# Side-chain changes in a nanobody against an FHA domain-containing protein

The target is an FHA domain-containing protein from Chloroflexota.

Target sequence: MSNEPERNVFLIINQQITPLIKDVTSFGRLLDNDVVLQDESISRHHAEICSEDGKYILIDKNSTSGTFVNGRRIARCVLNSGDLISLATLQIMFVNNNSKIADHSALATNNLVLKSNRKGDPDGA

Starting nanobody, numbered sequentially rather than by an antibody scheme: QVQLVESGGGLVQAGGSLRLSCAASGLTSSIEATAWFRRAPGKEREFVAAIPRNGGITYYADSVKGRFTISRDHAKNTVSLQMNSLRPEDTAVYYCAAANRVIINGYDNEDGYDYWGQGTRVTVSA

This is the structural model for those sequences.
């Protein structure tokens, strides 16, 4: 099995594409997280994205400042392509090119990524 | 699990240039960031430059901005440090380091790097 199959599901963080290849991707201030933001406004173990049956679920880990999707605070949220995740000041876009909705969501948030096209893939990188 | 090997060090006159390379082998697909650190004689190891896996935003210590350029050669699994306008204070052992985690800030925190090379020596003569 390839360790690089998931260019179809990824995060965009600070203009960097981060494929979601693990069953659980952790976010937090501490170095034992998969995505590390060393900022006091970020909890030590702030949030996780879990992969389950082709769905991606964002889970807040009882963070101090909260976890938000499209401006709404969440405890647990199934992510859709183009969703904007916020952890304090950090903004993360979730992209799932296996999803039919990618065209519309990518266009709505395209200031971070280029624009629409095609088979529903906003792939501008 | 990841091995890093630096090359390209040597002796160069002040004002000259040198290009260091860091070759990665092993489970290189797990690397999310690569950085250069250096240790001058009698000093603590200090950050020089960093580059995320996918390129884009690169980071530099203030002391090397405008003179050093970090870059990635995807075809060869190497990260390079082009060092121009070299000064005697750039004399140091230069270390390549790699992290298995995505680092949003704090690229200069050496605790965030999981793998380290053995270093390559750069000597800048007056």
């Amino acid at each position: 099995m390839s360790n690089e199959p998931e260019r179809n599901v990824f995060l965009i963080i600070n203009q960097q594409i981060t494929p979601l290849i693990k069953d659980v991707t952790s976010f937090g201030r501490l170095l034992d997280n998969d995505v590390v933001l060393q900022d006091e406004s970020i909890s030590r173990h702030h949030a996780e994205i879990c992969s389950e049956d082709g769905k991606y679920i964002l889970i807040d880990k009882n963070s101090t400042s909260g976890t938000f999707v499209n401006g709404r605070r969440i405890a647990r949220c199934v992510l859709n392509s183009g969703d904007l995740i916020s952890l304090a000041t950090l903004q993360i876009m979730f992209v799932n090119n296996n999803s039919k909705i990618a065209d519309h969501s990518a266009l709505a948030t395209n200031n971070l990524v280029l624009k629409s096209n095609r088979k529903g893939d906003p792939d501008g990188a | 699990q990841v091995q890093l090997v630096e090359s390209g060090g040597g002796l160069v006159q002040a004002g000259g240039s040198l290009r260091l390379s860091c070759a990665a082998s092993g489970l290189t697909s797990s690397i999310e960031a690569t950085a250069w650190f250096r240790r001058a004689p009698g000093k603590e190891r200090e950050f020089v430059a960093a580059i995320p896996r996918n390129g884009g935003i690169t980071y530099y210590a203030d002391s090397v901005k405008g003179r050093f350029t970090i870059s990635r050669d995807h075809a060869k699994n190497t990260v390079s440090l082009q060092m121009n306008s070299l000064r005697p204070e750039d004399t140091a052992v230069y270390y390549c380091a790699a992290a298995n985690r995505v680092i949003i800030n704090g690229y200069d925190n050496e605790d965030g790097y999981d793998y380290w090379g053995q270093g390559t020596r750069v000597t800048v003569s007056a």

All structures and binding effects here are model predictions, not experimental findings.

## 1. I104F

The starting nanobody is our first working design. Its Ile104, in the CDR3 loop, nestles against the target's Ile13, Val35, Leu37 and Leu90 and hydrogen-bonds to Val36, backbone to backbone. With I104F, the binder's predicted affinity falls sharply.

The model cannot place this design reliably on the target. Phenylalanine is hydrophobic too, but its broad ring probably fits poorly in the space isoleucine fills. Ile104 stays.

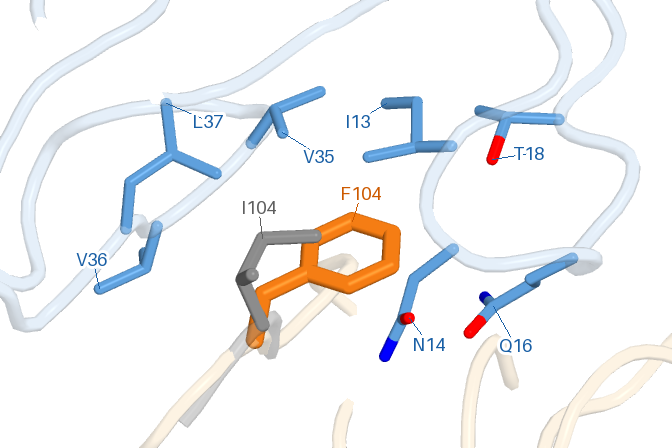
I104F near target Ile13, Val35 and Leu37, with the old side chain in gray, the new one in orange and target residues in blue. In every panel, a dashed line is a polar contact in that particular model; the discussion ignores those that don't recur across predictions.

## 2. R101L

Also in CDR3, Arg101 lies against the target's Leu31 and Val36 and hydrogen-bonds to the Leu31 backbone. Here R101L greatly lowers predicted binding.

No dependable bound arrangement emerges. Leucine gives up arginine's reach, positive charge and side-chain hydrogen bonding, and any of these could matter. The change is dropped.

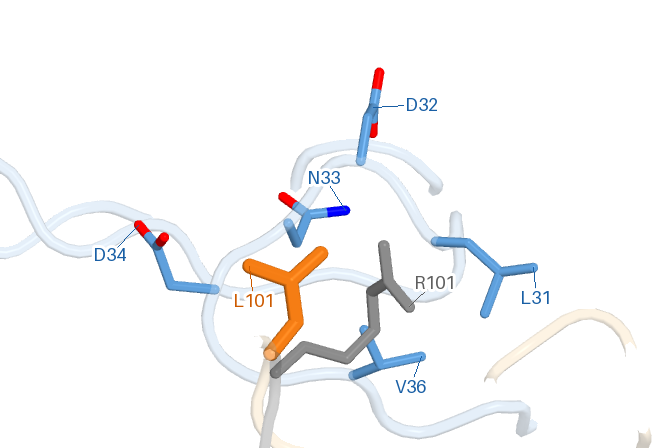
R101L overlaid on the earlier design's pose, near target Leu31, Asp34 and Val36.

## 3. I104Y

This design puts tyrosine where the binder's Ile104 meets target Ile13, Val35, Leu37 and Leu90. The thing to know about I104Y is that it severely weakens the modelled interaction.

Where the binder would sit is uncertain. Tyrosine likely shares phenylalanine's shape problem, and it brings a hydroxyl to a nonpolar patch. The working design keeps isoleucine.

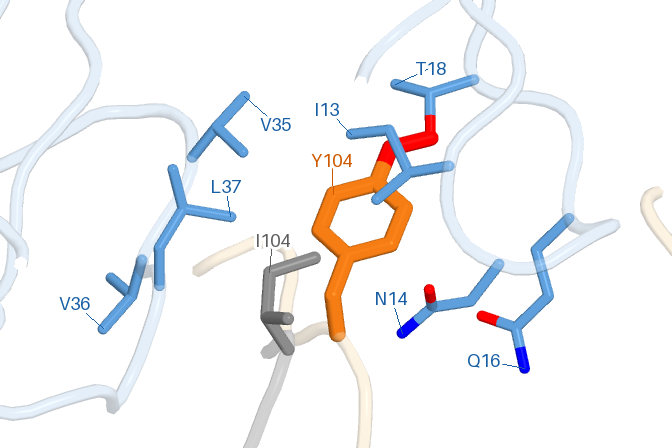
I104Y among target Ile13, Val35, Val36 and Leu37.

## 4. V102F

Val102 in CDR3 pairs its backbone with target Asp34 and Val36 while resting against Val35. Computed for V102F: much weaker binding to the target.

The resulting complex is too uncertain to read contacts from. Valine favors an extended backbone, and a large ring may crowd the target enough to prevent that pairing. Val102 remains.

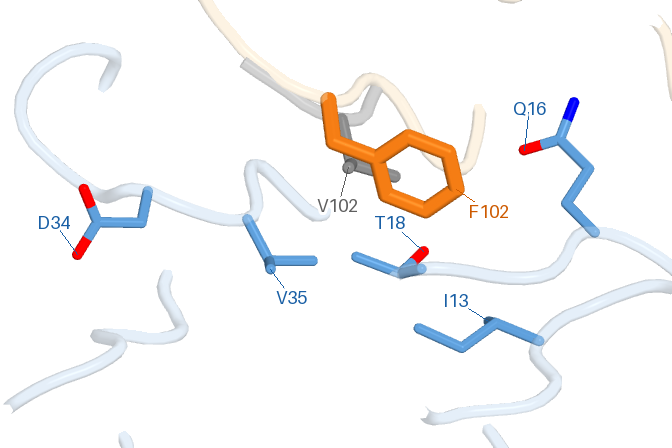
V102F beside target Thr18, Asp34 and Val35.

## 5. N105D

The binder's Asn105, in CDR3, touches target Leu37 and Gln38 and hydrogen-bonds to the Gln38 backbone. When N105D is applied, binding is expected to weaken drastically.

The model settles on no clear placement. Aspartate is similar in size, but it cannot donate a side-chain hydrogen bond, and its charge may be unwelcome near target Asp39. Asn105 is retained.

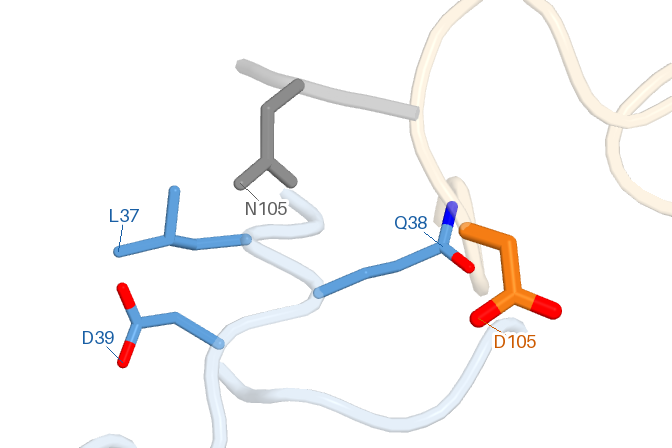
N105D superimposed on the earlier pose, with target Leu37, Gln38 and Asp39.

## 6. R101K

Lysine now replaces the binder's Arg101, which contacts target Leu31 and Val36 and bonds to the Leu31 backbone. With R101K, predicted affinity rises, and the change enters the working design.

Lys101 still leans on Leu31 and Val36, though without the hydrogen bond, while the backbone of binder Asn105 gains a bond to target Gln38. Arginine's bond therefore looks dispensable. Given leucine's result, a long, positive side chain seems to be what counts, plausibly because target Asp34 is close.

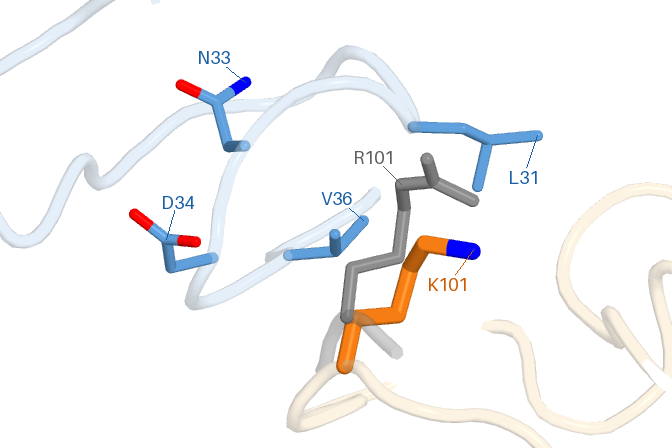
R101K next to target Leu31, Asn33, Asp34 and Val36.

## 7. E32K

Glu32, in the binder's CDR1, has no consistent contact with the target. Here E32K raises predicted binding, and it is carried forward alongside R101K.

Lys32 only grazes target Gln16, but Asn54 in CDR2 now pairs its backbone with target Ile17. The charge reversal may suit a target with acidic residues around the site, or it may help CDR2 settle. The lysine's own contact explains little.

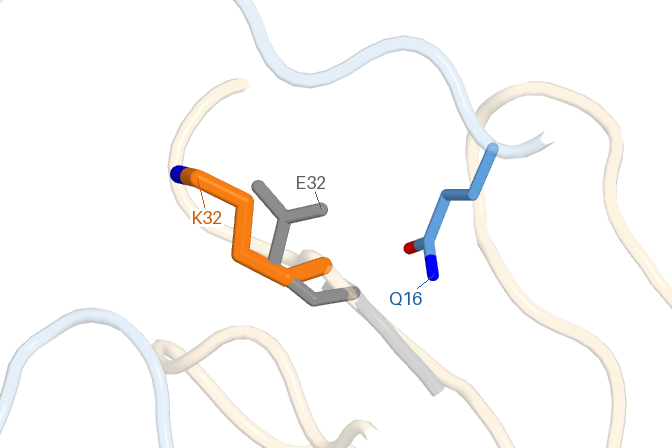
E32K and target Gln16.

## 8. G56S

In the working design, Gly56 of CDR2 shares a backbone hydrogen bond with target Gln15. The thing to know about G56S is that it leaves the predicted strength of the interaction about the same.

Ser56 makes no lasting contact with the target, which suggests the Gln15 bond contributes little by itself. The change is not adopted.

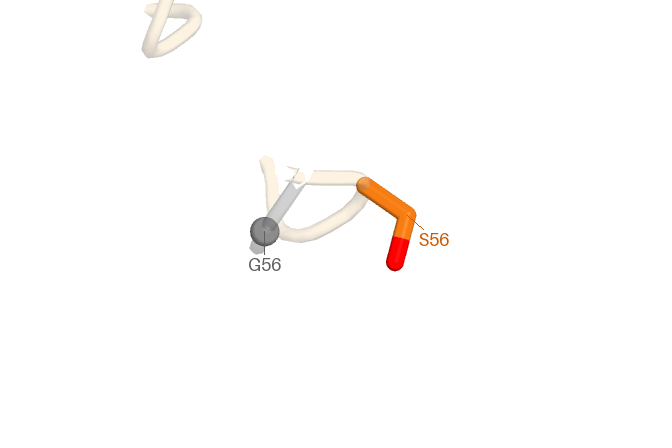
G56S with the old binder laid onto the new pose and no target residue close enough to draw.

## 9. G55F

The neighboring CDR2 residue, Gly55, brushes target Gln15 and Gln16. Computed for G55F: weaker binding to the target.

Phe55 rests on target Ile17, but hydrogen bonds disappear between binder Asn54 and Ile17 and between binder Gly106 and target Gln38. Making room for the ring probably shifts the binder, costing more than the new packing returns. Gly55 stays.

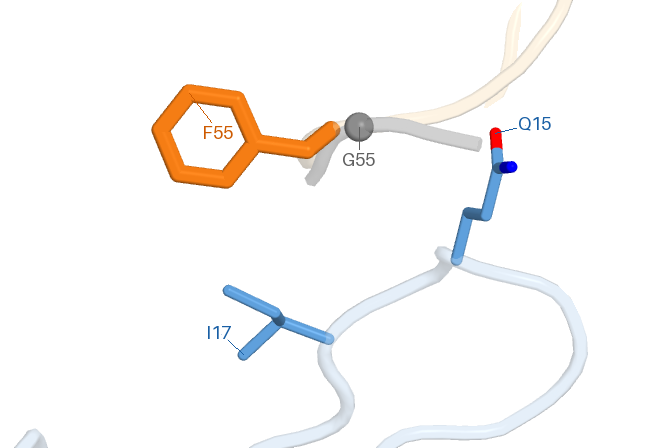
G55F beside target Gln15 and Ile17.

## 10. I103Q

Ile103 in CDR3 makes only glancing contact with target Gln16, Val36 and Gln38. When I103Q is applied, the binder's hold on the target is predicted to weaken greatly.

There is no reliable bound structure, and those light contacts do not explain so large a loss. Isoleucine may help hold the loop in shape between Val102 and Ile104, whose backbones both bond to the target. It remains in the working design.

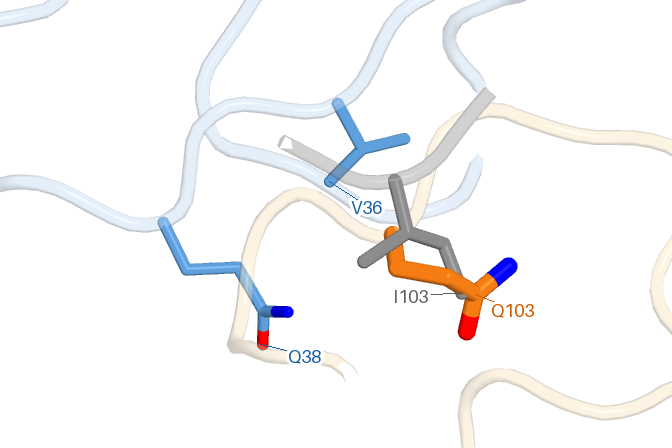
I103Q placed on the earlier design's pose, near target Val36 and Gln38.

## 11. P52T

Pro52 in CDR2 sits against target Gln16. With P52T, modelled affinity falls steeply.

Thr52 still meets Gln16, yet binder Asn54 loses its backbone bond to target Ile17, and binder Asn105 and Gly106 lose theirs to target Gln38. Proline's rigid ring likely sets a loop shape on which the wider fit depends. The change is set aside.

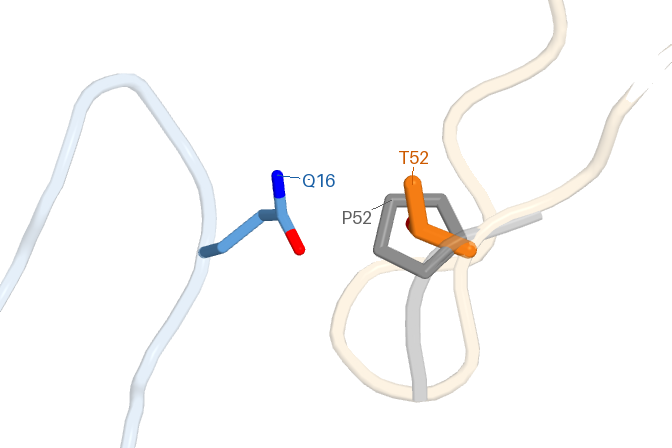
P52T against target Gln16.

## 12. I104M

Methionine takes the place of binder Ile104 on the patch formed by target Ile13, Val35, Leu37 and Leu90. Here I104M lowers computed binding by a wide margin.

The model finds no convincing way to dock it. Even a flexible, nonpolar replacement fares badly, so isoleucine's compact, branched shape appears to matter, perhaps also by keeping the backbone extended. Ile104 is kept.

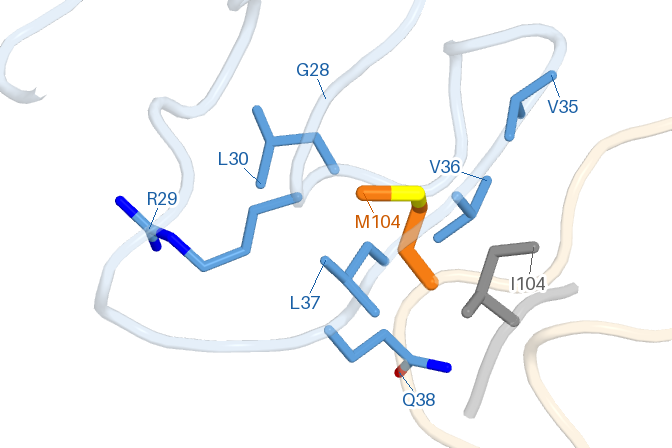
I104M overlaid on the earlier pose, with target Leu30, Val35, Val36 and Leu37.

## 13. I57N

Ile57 in CDR2 lies on target Gln15 in the starting complex, but in the working design it just skims Asn14. The thing to know about I57N is that it strengthens the predicted interaction, so it joins R101K and E32K.

Asn57 lightly touches Gln15, and binder Asn105 picks up packing against target Leu37. An amide may suit this polar edge better than a hydrocarbon, although such faint contact leaves the cause uncertain.

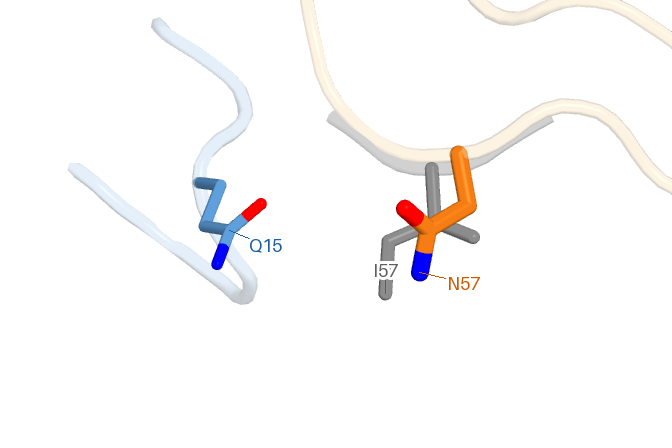
I57N near target Gln15.

## 14. G55Q

This design adds a polar side chain at binder Gly55, which lightly contacts target Gln15 and Gln16. Computed for G55Q: weaker binding to the target.

Gln55 hardly reaches Gln15. Meanwhile binder Pro52 comes off Gln16, and binder Asn54 loses its packing and backbone pairing with target Ile17. Since phenylalanine also disturbs Asn54, the loop probably relies on glycine's small size or backbone freedom. Gly55 is retained.

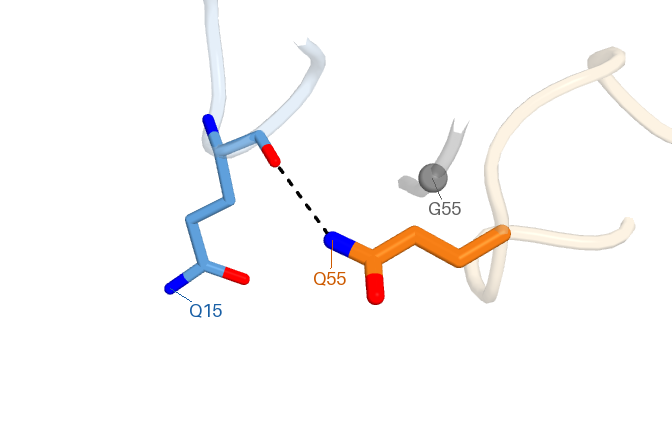
G55Q alongside target Gln15.

## 15. I104E

The binder's Ile104 now sits among target Ile13, Val35, Val36 and Leu37, still bonded to the Val36 backbone. When I104E is applied, binding is expected to weaken severely.

No trustworthy placement results. Glutamate lacks isoleucine's shape, like the other replacements, and burying its charge among nonpolar residues would likely add a further cost. The working design is unchanged.

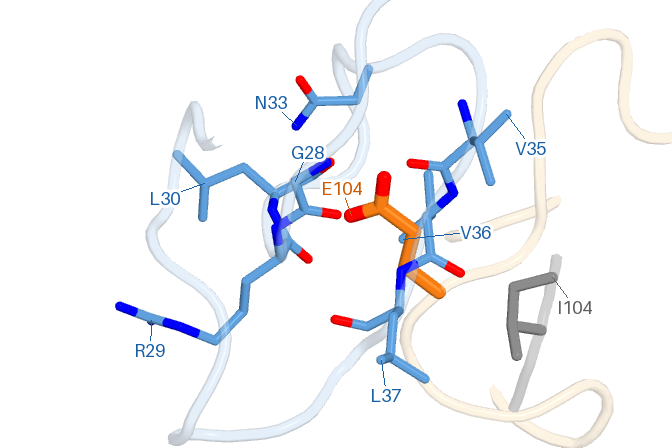
I104E superimposed on the earlier pose, near target Arg29, Leu30, Val35 and Leu37.

## 16. N54Y

Asn54 in CDR2 presses against target Ile17 and hydrogen-bonds to its backbone through both main chain and side chain. With N54Y, predicted affinity stays roughly where it was.

Tyr54 preserves the backbone pairing and the packing, gives up the side-chain bond, and reaches target Pro19. The extra surface may offset the missing bond. Asn54 stays in the working design.

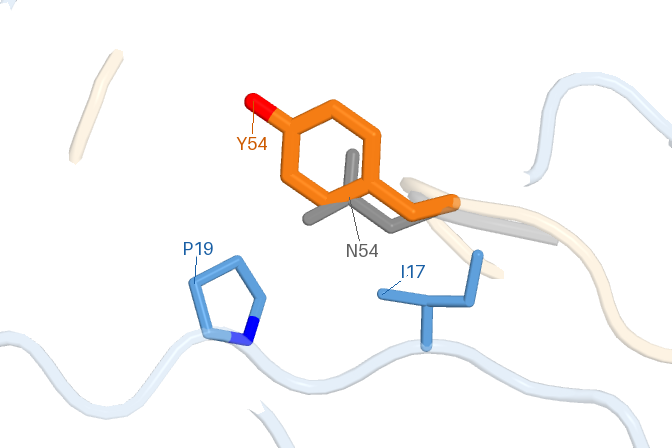
N54Y with the old binder laid onto the new pose, beside target Ile17 and Pro19.

## 17. G56D

Aspartate replaces binder Gly56, whose backbone pairs with target Gln15. Here G56D lowers predicted binding.

Asp56 holds no stable contact. Binder Ile104 gains packing with target Leu90, but binder Asn54 loses its backbone pairing with target Ile17, and binder Asn105 slips off target Leu37. Serine gives up the Gln15 bond without a clear penalty, so aspartate's charge or these wider shifts are likelier causes. The change is dropped.

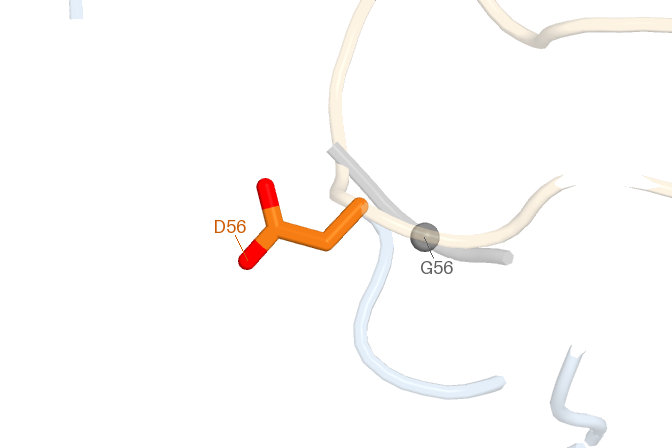
G56D with the old binder overlaid on the new pose and no target residue within drawing range.

## 18. P52D

Aspartate goes in where the binder's Pro52 meets target Gln16. The thing to know about P52D is that it greatly weakens the modelled interaction.

Asp52 still contacts Gln16, and binder Ile104 reaches target Leu90, but binder Asn54 loses its hydrogen bonds and packing with target Ile17. As with threonine, touching Gln16 seems insufficient without proline's hold on the loop. Pro52 stays.

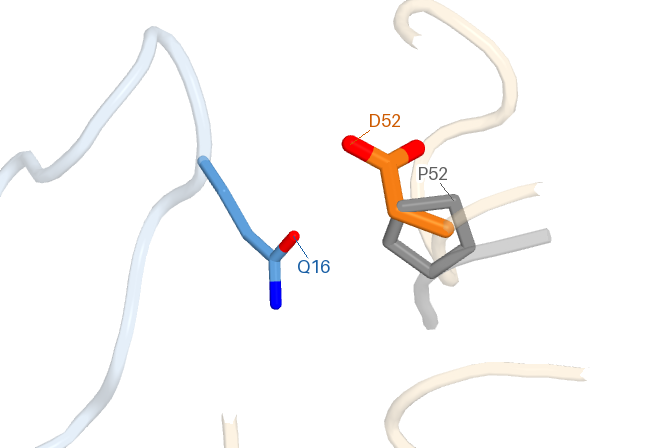
P52D next to target Gln16.

## What this target wants from a binder

The best of the series is design 13, which carries E32K, I57N and R101K. It is predicted to bind far better than the starting nanobody, and its interface is modelled with confidence.

Final sequence: QVQLVESGGGLVQAGGSLRLSCAASGLTSSIKATAWFRRAPGKEREFVAAIPRNGGNTYYADSVKGRFTISRDHAKNTVSLQMNSLRPEDTAVYYCAAANKVIINGYDNEDGYDYWGQGTRVTVSA

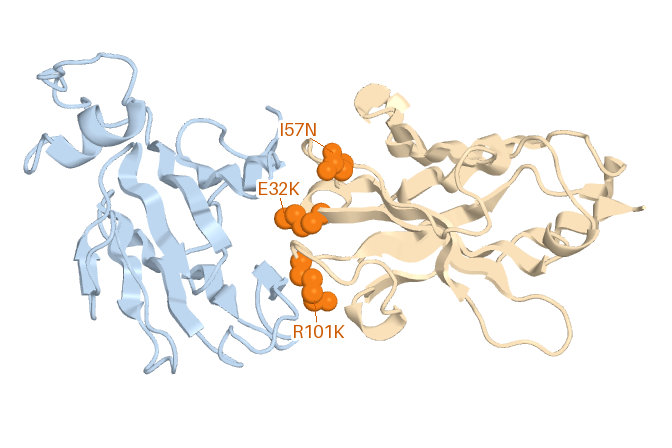
The final complex, with the target in pale blue, the binder in pale orange and the side chains changed by E32K, I57N and R101K as orange spheres.

The predictions favor a CDR3 that runs along target residues Asp34 to Gln38. Binder Val102 and Ile104 pair with that backbone while covering target Ile13, Thr18, Val35, Val36 and Leu37. Compact, branched, nonpolar side chains do best at binder positions 102 to 104. On one side, lysine is preferred at 101, over target Leu31 and Val36. On the other, a neutral Asn105 joins Gly106 and Asn109 in hydrogen-bonding to target Gln38.

CDR2 meets target Gln15 to Ile17, and here the predictions favor preserving the loop's shape with Pro52 and Gly55. Binder position 54 accepts asparagine or tyrosine, both of which keep the backbone bond to Ile17, and position 56 accepts glycine or serine. At the margins, Asn57 and Lys32 improve predicted binding despite little direct contact.

The changes to avoid, by these predictions, are rings at 102 or 104, methionine or glutamate at 104, glutamine at 103, leucine at 101, large side chains at 55, replacing Pro52, and aspartate at 56 or 105.